# Side-chain swaps in an antibody Fv against a DUF721 protein

The target is a DUF721 domain-containing protein from the Patescibacteria group, possibly a single domain of it. Its site is largely helical, with nonpolar side chains lying among lysines and glutamates.

Target sequence: MTFSKIDDLVKNRMRERGYSRQIDAITVIKTTEVFFKSKFPSFYHKINPISFKNGVLRIASLSAPIASELKLHEKEIIKCINIKLEKEVIQKLNFIL

Starting Fv: VH: QVHLQQSGAELLRPGTSVKMSCKASGYTFTGYGIGWTKQRPGHGLEWIGDINAKTGKTNYNEKFKGKATLTADKSSSTAYMQFSSLTSEDSAIYYCARGVIYGGKPTVTFYWGQGTSVTVSS VL: DIILTQDELSNPVTSGESVSISCRSSKSFPEGSIPLEINWFLQRPGQSPQLLIYLANLRHSGVSDRFSGSGSGTDFTLEISRVKAEDVGVYYCQQSLQNPFTFGGGTKLEIK

Structure prediction before any mutation:
């Protein structure tokens, strides 16, 4: 095995661990805002993404009933936003009243 | 930018095999999936299957199981589809498309290749 | 298999007007305001399909805001406002709810 082949193996393993693309918190928050406006036009102004850290997206809600309803659909909401982001970065929604 | 370059047109005889390619550029190949779709006049669009470029895991339309074989080569950023035992009903345009990965599986296909025309004749 | 039915447009559309393209599913999609796994594609003459709308109403990057999607249950609609010559082609809906991921038969848009 040549040194060139060893270098290729290391680069390949780094790519397999997802080092080639990162999505920052600002992008997650803005993408979530666009998603809420698209999907929930009647009440998107009552739910605001405020922070994203360690896979957790925190969402401020002016309405406890809306927050409770959205929490019931947490997995579906996460799927939509992650597909729009083209990467699985959100793992959990945390609603704050 | 994201680009999928498919191999050229094929003129083949019944009973033979064909292996067509889909070379990806402009993105990290192992971060996405590749789906394959058949378009034949009068029969619309038919999804054949997809492959996760990172894991090599495939998902097939049952109609094409045993007929189509999907593979991916990480080192060349190229996906392949092989058809066996060709008949005239395999004459079609075949598209590859890049799918977003969710839960380990390719999903929505955001970008499509230009298509490979396959003609099976005696 | 989920069958998607698309109606034909009865007449060519006048440039600048709006058109609605329907897609009806043989299986009801999960009720609620969240992911309806219907995608919309345009295939212009001589070109490959291109994604317009995914997950019922999300626009793909670069797609004009003249395109919008809606629907629930079994009934889905693609709306095209201010139709232009560049919109000519065949529109397909596709479901990604369950394998096999089937397409509708297509709806051809022509402009007079």
């Amino acid at each position: 095995m040549t040194f060139s082949k060893i270098d290729d193996l290391v680069k390949n393993r780094m790519r397999e661990r997802g080092y080639s693309r990162q999505i920052d918190a600002i992008t997650v928050i803005k993408t979530t805002e666009v998603f809420f406006k698209s999907k929930f036009p009647s009440f998107y102004h009552k739910i605001n993404p405020i922070s994203f850290k360690n896979g957790v997206l925190r969402i401020a809600s002016l309405s406890a009933p809306i927050a409770s309803e959205l929490k019931l659909h947490e997995k579906e909401i996460i799927k939509c936003i992650n597909i729009k982001l083209e990467k699985e970065v959100i793992q959990k929604l945390n609603f704050i009243l | 930018q994201v680009h999928l370059q498919q191999s050229g047109a094929e003129l083949l005889r019944p009973g033979t095999s064909v292996k067509m390619s889909c070379k990806a550029s402009g993105y990290t190949f192992t971060g996405y999936g590749i789906g394959w779709t058949k378009q034949r006049p009068g029969h619309g669009l038919e999804w054949i299957g997809d492959i996760n470029a990172k894991t090599g895991k495939t998902n097939y339309n049952e109609k094409f199981k045993g007929k189509a074989t999907l593979t991916a080569d990480k080192s060349s950023s190229t996906a392949y589809m092989q058809f066996s035992s060709l008949t005239s009903e395999d004459s079609a345009i075949y598209y590859c498309a890049r799918g977003v990965i969710y839960g380990g599986k390719p999903t929505v296909t955001f970008y499509w290749g230009q298509g490979t025309s396959v003609t099976v004749s005696s | 298999d989920i069958i998607l039915t698309q109606d034909e447009l009865s007449n060519p559309v006048t440039s600048g007007e709006s058109v609605s393209i329907s897609c009806r599913s043989s299986k009801s999609f999960p009720e609620g305001s969240i992911p309806l796994e219907i995608n919309w594609f345009l295939q212009r003459p001589g070109q490959s399909p291109q994604l317009l709308i995914y997950l019922a109403n999300l626009r793909h990057s670069g797609v004009s805001d003249r395109f919008s999607g809606s629907g629930s249950g079994t009934d889905f609609t693609l709306e095209i406002s201010r139709v232009k010559a560049e919109d000519v082609g065949v529109y397909y809906c596709q479901q990604s709810l369950q394998n096999p991921f089937t397409f509708g038969g297509g709806t051809k848009l022509e402009i007079k």

Numbering is sequential along each chain. Antibody residues carry VH or VL, and all others belong to the target. Every structure and outcome described here comes from computation, and none has been checked by experiment.

Initially, VL covers Lys39 and the helix bearing Glu76, Cys80 and Ile83, while VH reaches the loop residues Glu86 and Glu88. Each trial modifies, and is compared with, the best design so far, called the parent.

## VH Y32N/Y102W

VH Y32N/Y102W is predicted to weaken binding greatly. In the parent, VH Tyr32 of CDR-H1 hydrogen-bonds to Glu86, and VH Tyr102 of CDR-H3 lies against Lys79, Asn82 and Glu88. Asparagine may be too short or tryptophan too bulky, but the variant cannot be placed reliably.

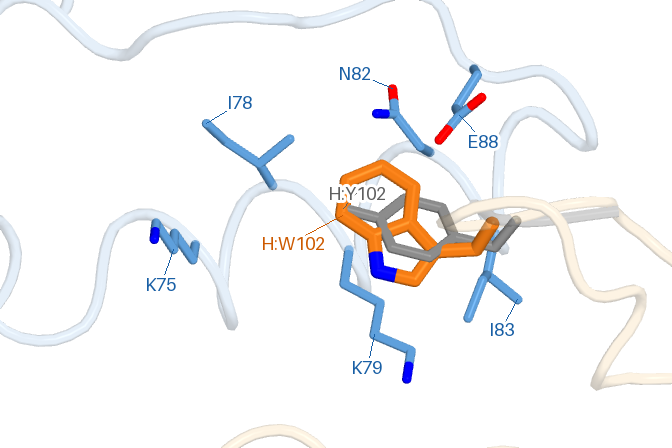
VH Y102W near Lys79, Asn82 and Glu88, with the old side chain gray, the new one orange and target residues blue. Each close-up shows one of several predicted models, with close polar atoms joined by dashes; some don't hold up in repeat predictions, and the text doesn't count them.

## VH Y32G/Y102P

Predicted affinity is far lower with VH Y32G/Y102P, and no dependable binding geometry emerges. Both aromatic rings are removed, and glycine's flexibility and proline's rigidity may also reshape the loops.

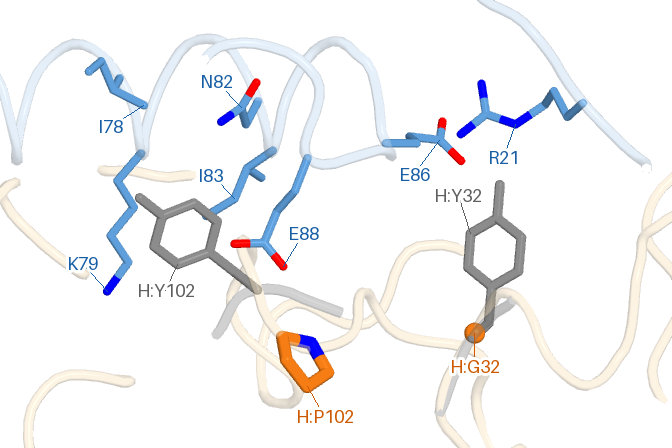
VH Y32G/Y102P laid onto the parent's pose, near Lys79, Glu86 and Glu88.

## VL L55D/N57Q

The CDR-L2 pair VL L55D/N57Q is predicted to diminish binding sharply. VL Gln57 preserves the asparagine's hydrogen bonds to Ser38 and Lys39. VL Asp55 gains a salt bridge to Lys39 but gives up leucine's packing against Cys80 and Ile83, and VH Tyr32 loses its bond to Glu86. An ion pair seems a poor exchange for nonpolar cover here.

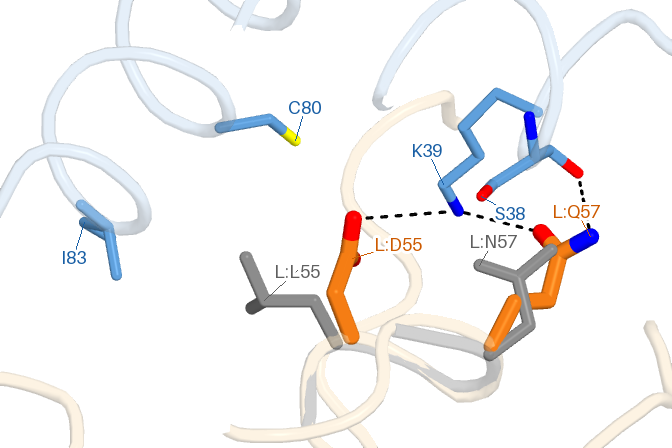
VL L55D/N57Q with Ser38, Lys39, Cys80 and Ile83.

## VH Y102R/VL P35K

With VH Y102R/VL P35K, predicted affinity is much lower. VL Pro35 of CDR-L1 normally rests on Glu76 and Cys80. Both new positive charges could be repelled by Lys79, although the variant's placement is too uncertain to tell.

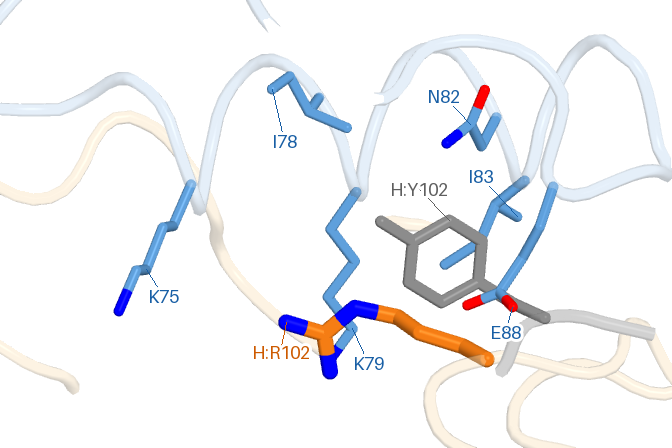
VH Y102R near Lys75, Lys79 and Glu88.

## VH T107G/VL L55T

VH T107G/VL L55T is predicted to weaken binding severely. In the parent, VH Thr107 only grazes Ile83, whereas VL Leu55 covers Cys80 and Ile83. Shrinking both may expose this patch, but there is no trustworthy pose to confirm it.

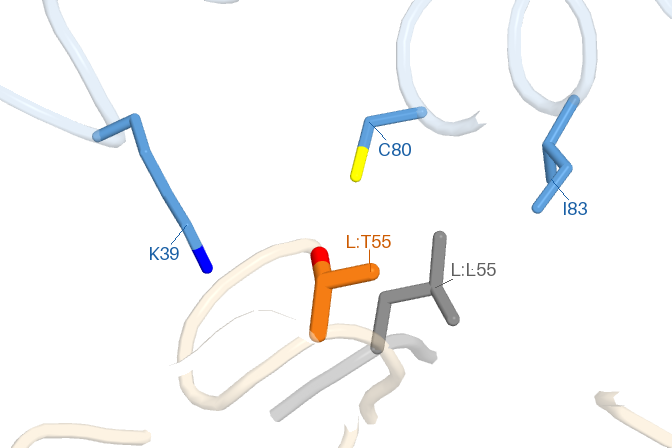
VL L55T beside Lys39, Cys80 and Ile83.

## VL P35I

VL P35I is predicted to strengthen binding and is carried forward. Isoleucine retains proline's contacts with Glu76 and Cys80 and also reaches Lys79. Its backbone hydrogen-bonds to Glu76, plausibly through the amide hydrogen that proline lacks. VL Ser33 also gains a bond to Glu76, while VH Thr28 loses one to Ser20.

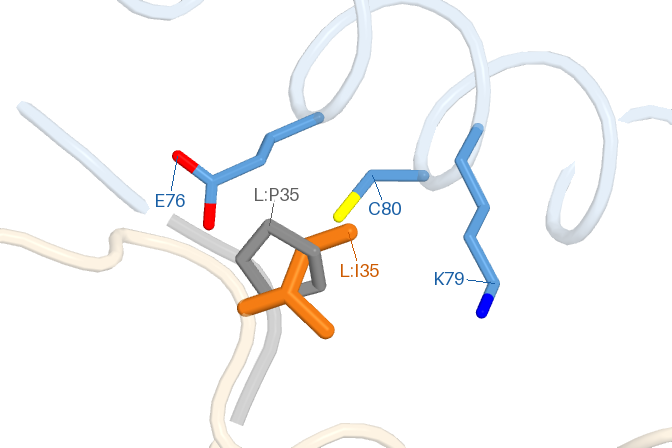
VL P35I with Glu76, Lys79 and Cys80.

## VH Y32F/F110N

Predicted affinity is higher with VH Y32F/F110N, which becomes the parent. VH Tyr32 by now only packs against Glu86, and phenylalanine does the same without a hydroxyl. In CDR-H3, VH Asn110 replaces ring packing with a hydrogen bond to Glu86, a natural match for a carboxylate. VH Tyr102 and VH Thr107 also settle against Ile83. Either swap could account for the gain.

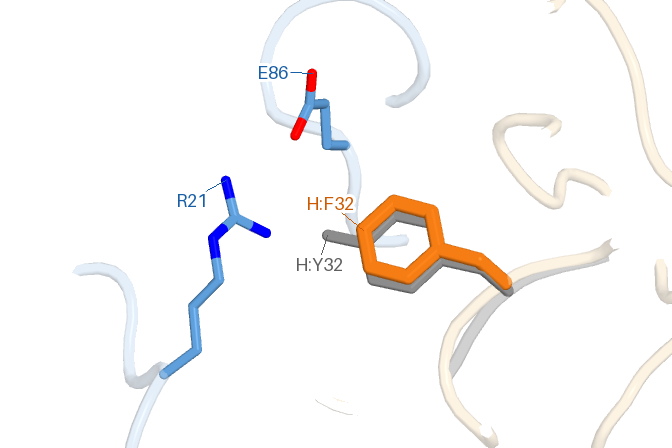
VH Y32F near Arg21 and Glu86.

## VH F32T

VH F32T is predicted to diminish binding. Phenylalanine leans on Glu86, whereas threonine makes no lasting target contact, probably because it is too short.

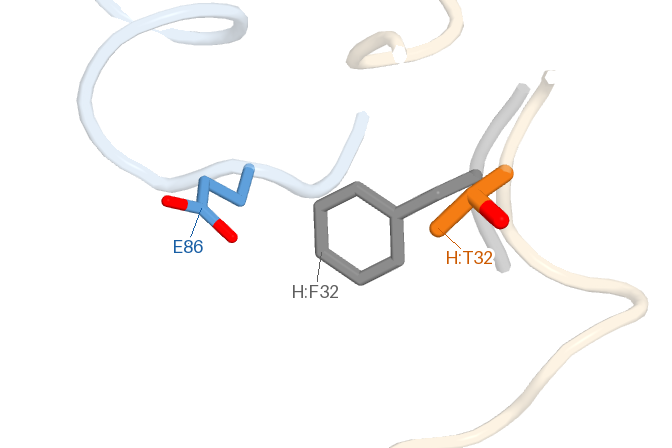
VH F32T and Glu86.

## VH R98E/VL I34L

For VH R98E/VL I34L, predicted affinity is far lower. VL Leu34 keeps isoleucine's contacts, including Phe40 and Ile77. The charge reversal in CDR-H3 trades a salt bridge with Glu86 for one with Arg15, while VH Thr107 leaves Ile83 and VL Asn57 loses its bond to Ser38. Replacing the positive partner of Glu86 with an acid is the likelier cause, though it is not isolated.

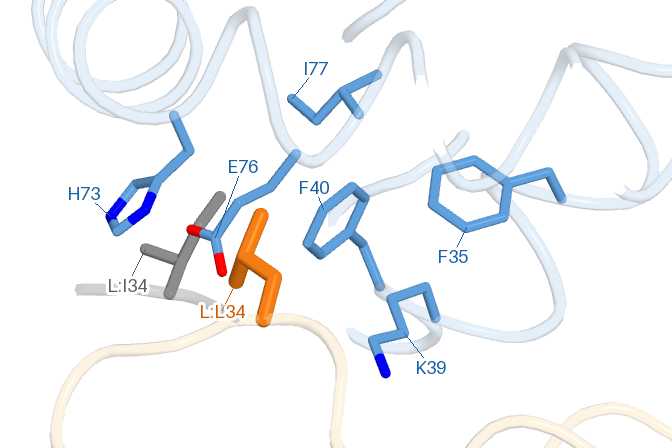
VL I34L among Phe40, His73, Glu76 and Ile77.

## VH F32M/I101L

VH F32M/I101L leaves predicted affinity about the same, and the parent stays. Methionine packs against Glu86 as phenylalanine does, suggesting that reach matters more than aromaticity. VH residue 101 merely brushes Glu88 in both designs.

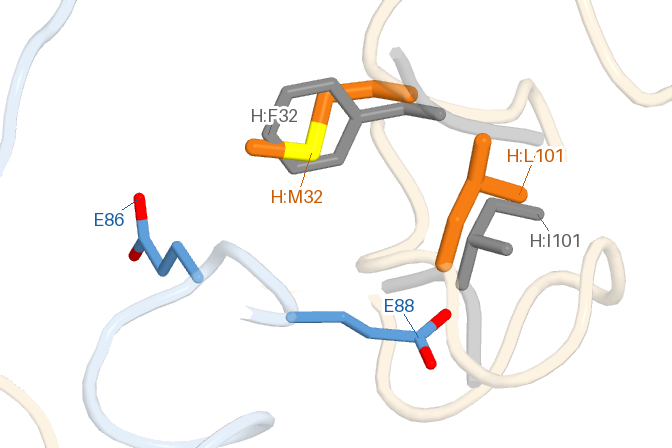
VH F32M/I101L with Glu86 and Glu88.

## VH I101R/Y102Q

VH I101R/Y102Q is predicted to weaken binding greatly. VH Arg101 remains peripheral, and VH Gln102 gains a hydrogen bond to Glu88 but loses tyrosine's contact with Asn82. Ile83 loses VH Thr107 and VL Leu55 while gaining VH Val108. The new bond apparently cannot offset the disturbed packing.

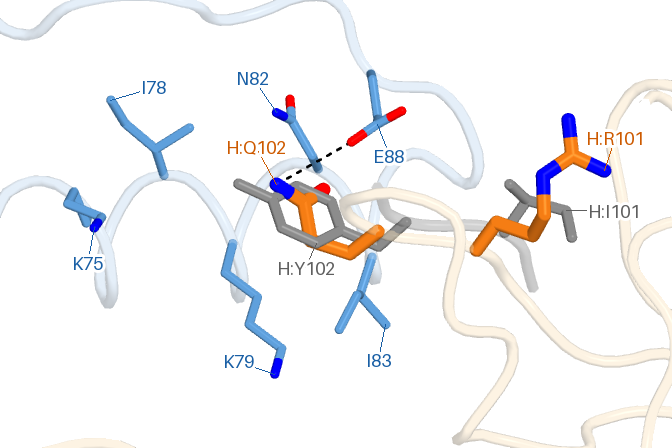
VH I101R/Y102Q near Lys79, Asn82, Ile83 and Glu88.

## VH F32V/VL Y54H

Predicted affinity is much lower after VH F32V/VL Y54H. The parent's framework residue VL Tyr54 lies against Ile83 and Lys84. Histidine may cover them less well, and valine may fall short of Glu86, but the modelled complex is too unreliable to show either.

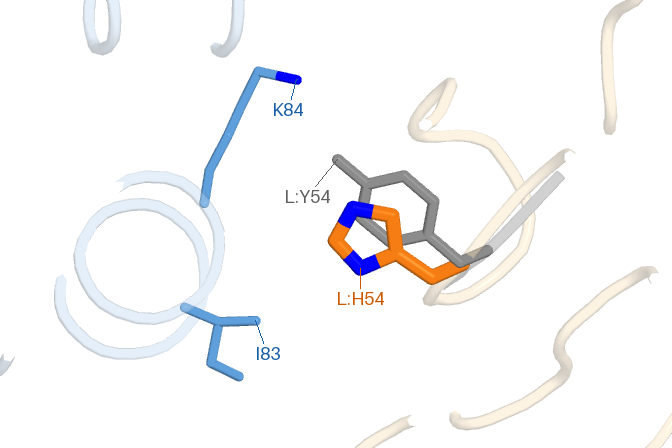
VL Y54H beside Ile83 and Lys84.

## VH Y102Q/VL N57Y

The combination VH Y102Q/VL N57Y is predicted to diminish binding. Glutamine again loses Asn82. VL Tyr57 still touches Lys39 but lacks asparagine's hydrogen bonds to it and to the Ser38 backbone, and VL Leu55 loses its backbone bond to Lys39. A small amide seems to suit this polar edge better than a ring.

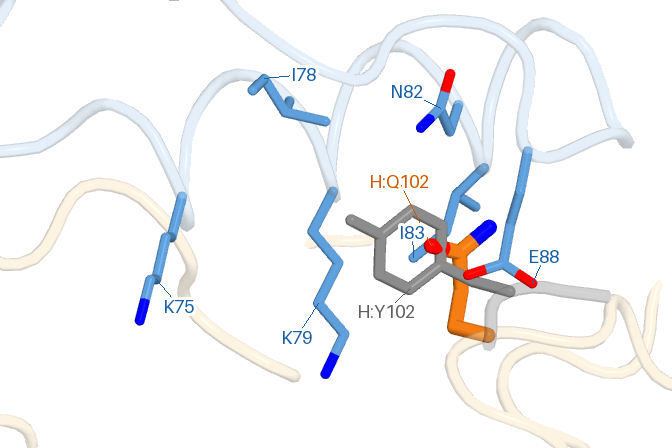
VH Y102Q with Lys79, Asn82, Ile83 and Glu88.

## VL I35A/F101W

VL I35A/F101W is predicted to boost binding, and both swaps are kept. Alanine sheds isoleucine's packing against Lys79 and Cys80 yet stays on Glu76, making a backbone hydrogen bond that appears only inconsistently with isoleucine. VL residue 101, in CDR-L3, has no stable target contact before or after. The contacts do not fully explain the gain.

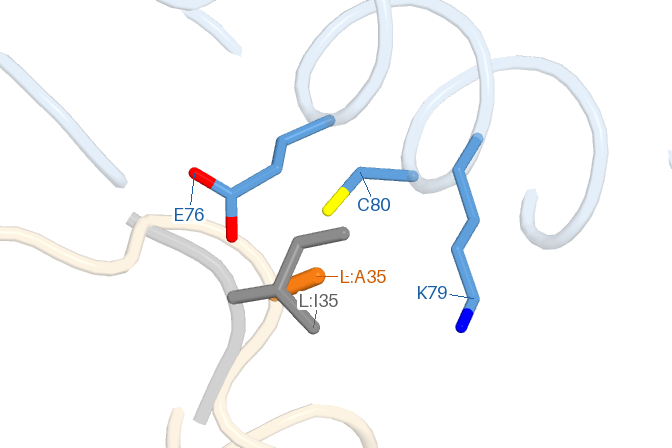
VL I35A near Glu76, Lys79 and Cys80.

## VH Y102F/VL L55V

Predicted affinity is lower with VH Y102F/VL L55V. VH Phe102 exchanges Asn82 and Ile83 for Lys75 and Ile78. VL Val55 keeps the backbone bond to Lys39 but no longer reaches Cys80 or Ile83. Both swaps thus withdraw from Ile83, a plausible source of the loss.

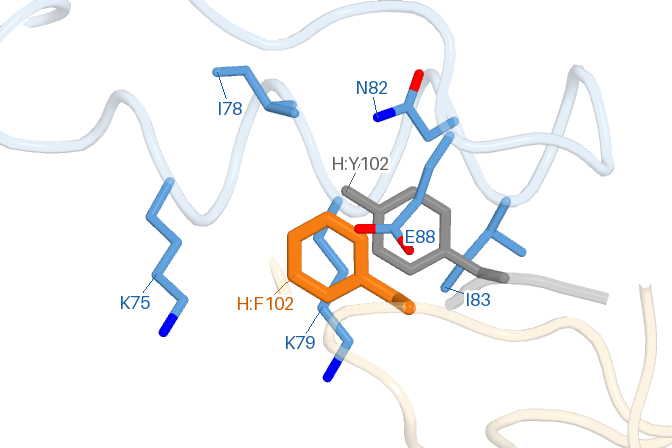
VH Y102F among Lys75, Ile78, Asn82 and Ile83.

## VH I101V

VH I101V makes essentially no difference to predicted affinity and is not retained. Valine, like isoleucine, only skims Glu88, so trimming the side chain probably costs little.

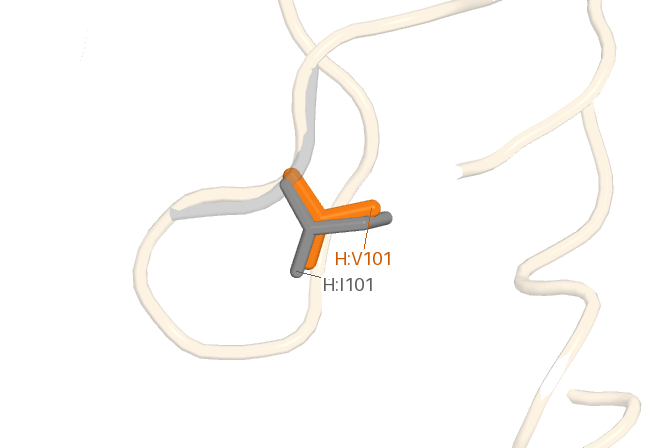
VH I101V, with no target residue close enough to be drawn.

## VH Y27K/VL N57E

VH Y27K/VL N57E is predicted to weaken binding sharply. VH residue 27, in CDR-H1, makes no persistent target contact in either form. VL Glu57 forms a salt bridge with Lys39 in place of asparagine's hydrogen bonds. Backbone bonds from VL Ala35 to Glu76 and VL Leu55 to Lys39 also disappear, and VL Ile34 leaves Phe40, suggesting a wider disturbance of the VL loops.

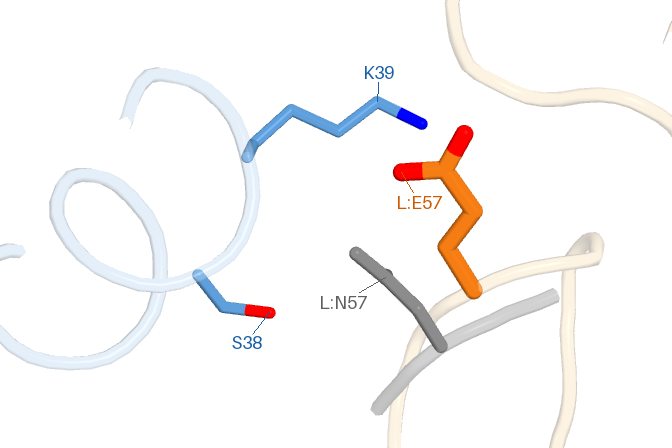
VL N57E beside Ser38 and Lys39.

## VH Y32F/F110N with VL P35A/F101W

The best design overall carries VH Y32F/F110N and VL P35A/F101W. Its predicted affinity is far higher than that of the starting Fv, and its interface is modelled with confidence.

Final Fv: VH: QVHLQQSGAELLRPGTSVKMSCKASGYTFTGFGIGWTKQRPGHGLEWIGDINAKTGKTNYNEKFKGKATLTADKSSSTAYMQFSSLTSEDSAIYYCARGVIYGGKPTVTNYWGQGTSVTVSS VL: DIILTQDELSNPVTSGESVSISCRSSKSFPEGSIALEINWFLQRPGQSPQLLIYLANLRHSGVSDRFSGSGSGTDFTLEISRVKAEDVGVYYCQQSLQNPWTFGGGTKLEIK

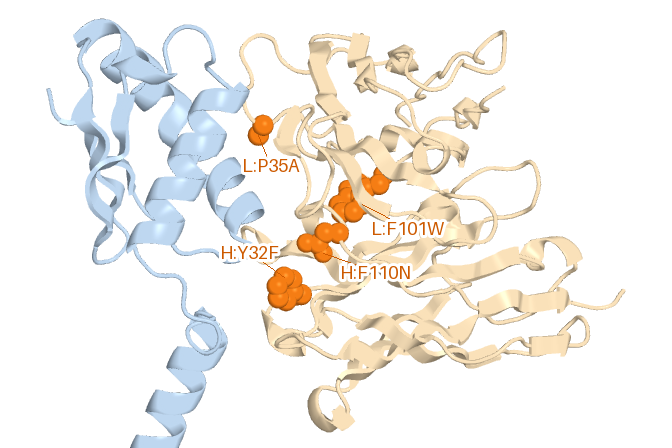
The final complex, with the target pale blue, the binder pale orange and side chains that differ from the start as orange spheres.

On VH, the predictions favor surrounding Glu86 with a positive charge at VH Arg98, a hydrogen-bonding amide at VH Asn110 and a long nonpolar side chain, phenylalanine or methionine, at VH position 32. They also favor keeping Ile83 covered by VH Tyr102, VL Tyr54 and VL Leu55. VH position 101 tolerates other aliphatic residues.

On VL, they favor VL Asn57 against Ser38 and Lys39, nonpolar VL Ile34 against Phe40 and Ile77, and a residue at VL position 35, such as alanine, whose backbone can bond to Glu76. The changes to avoid, mostly inferred from paired swaps, are short side chains at VH position 32 or VL position 55, replacement of VH Tyr102, and acids that gain a salt bridge at the expense of existing contacts.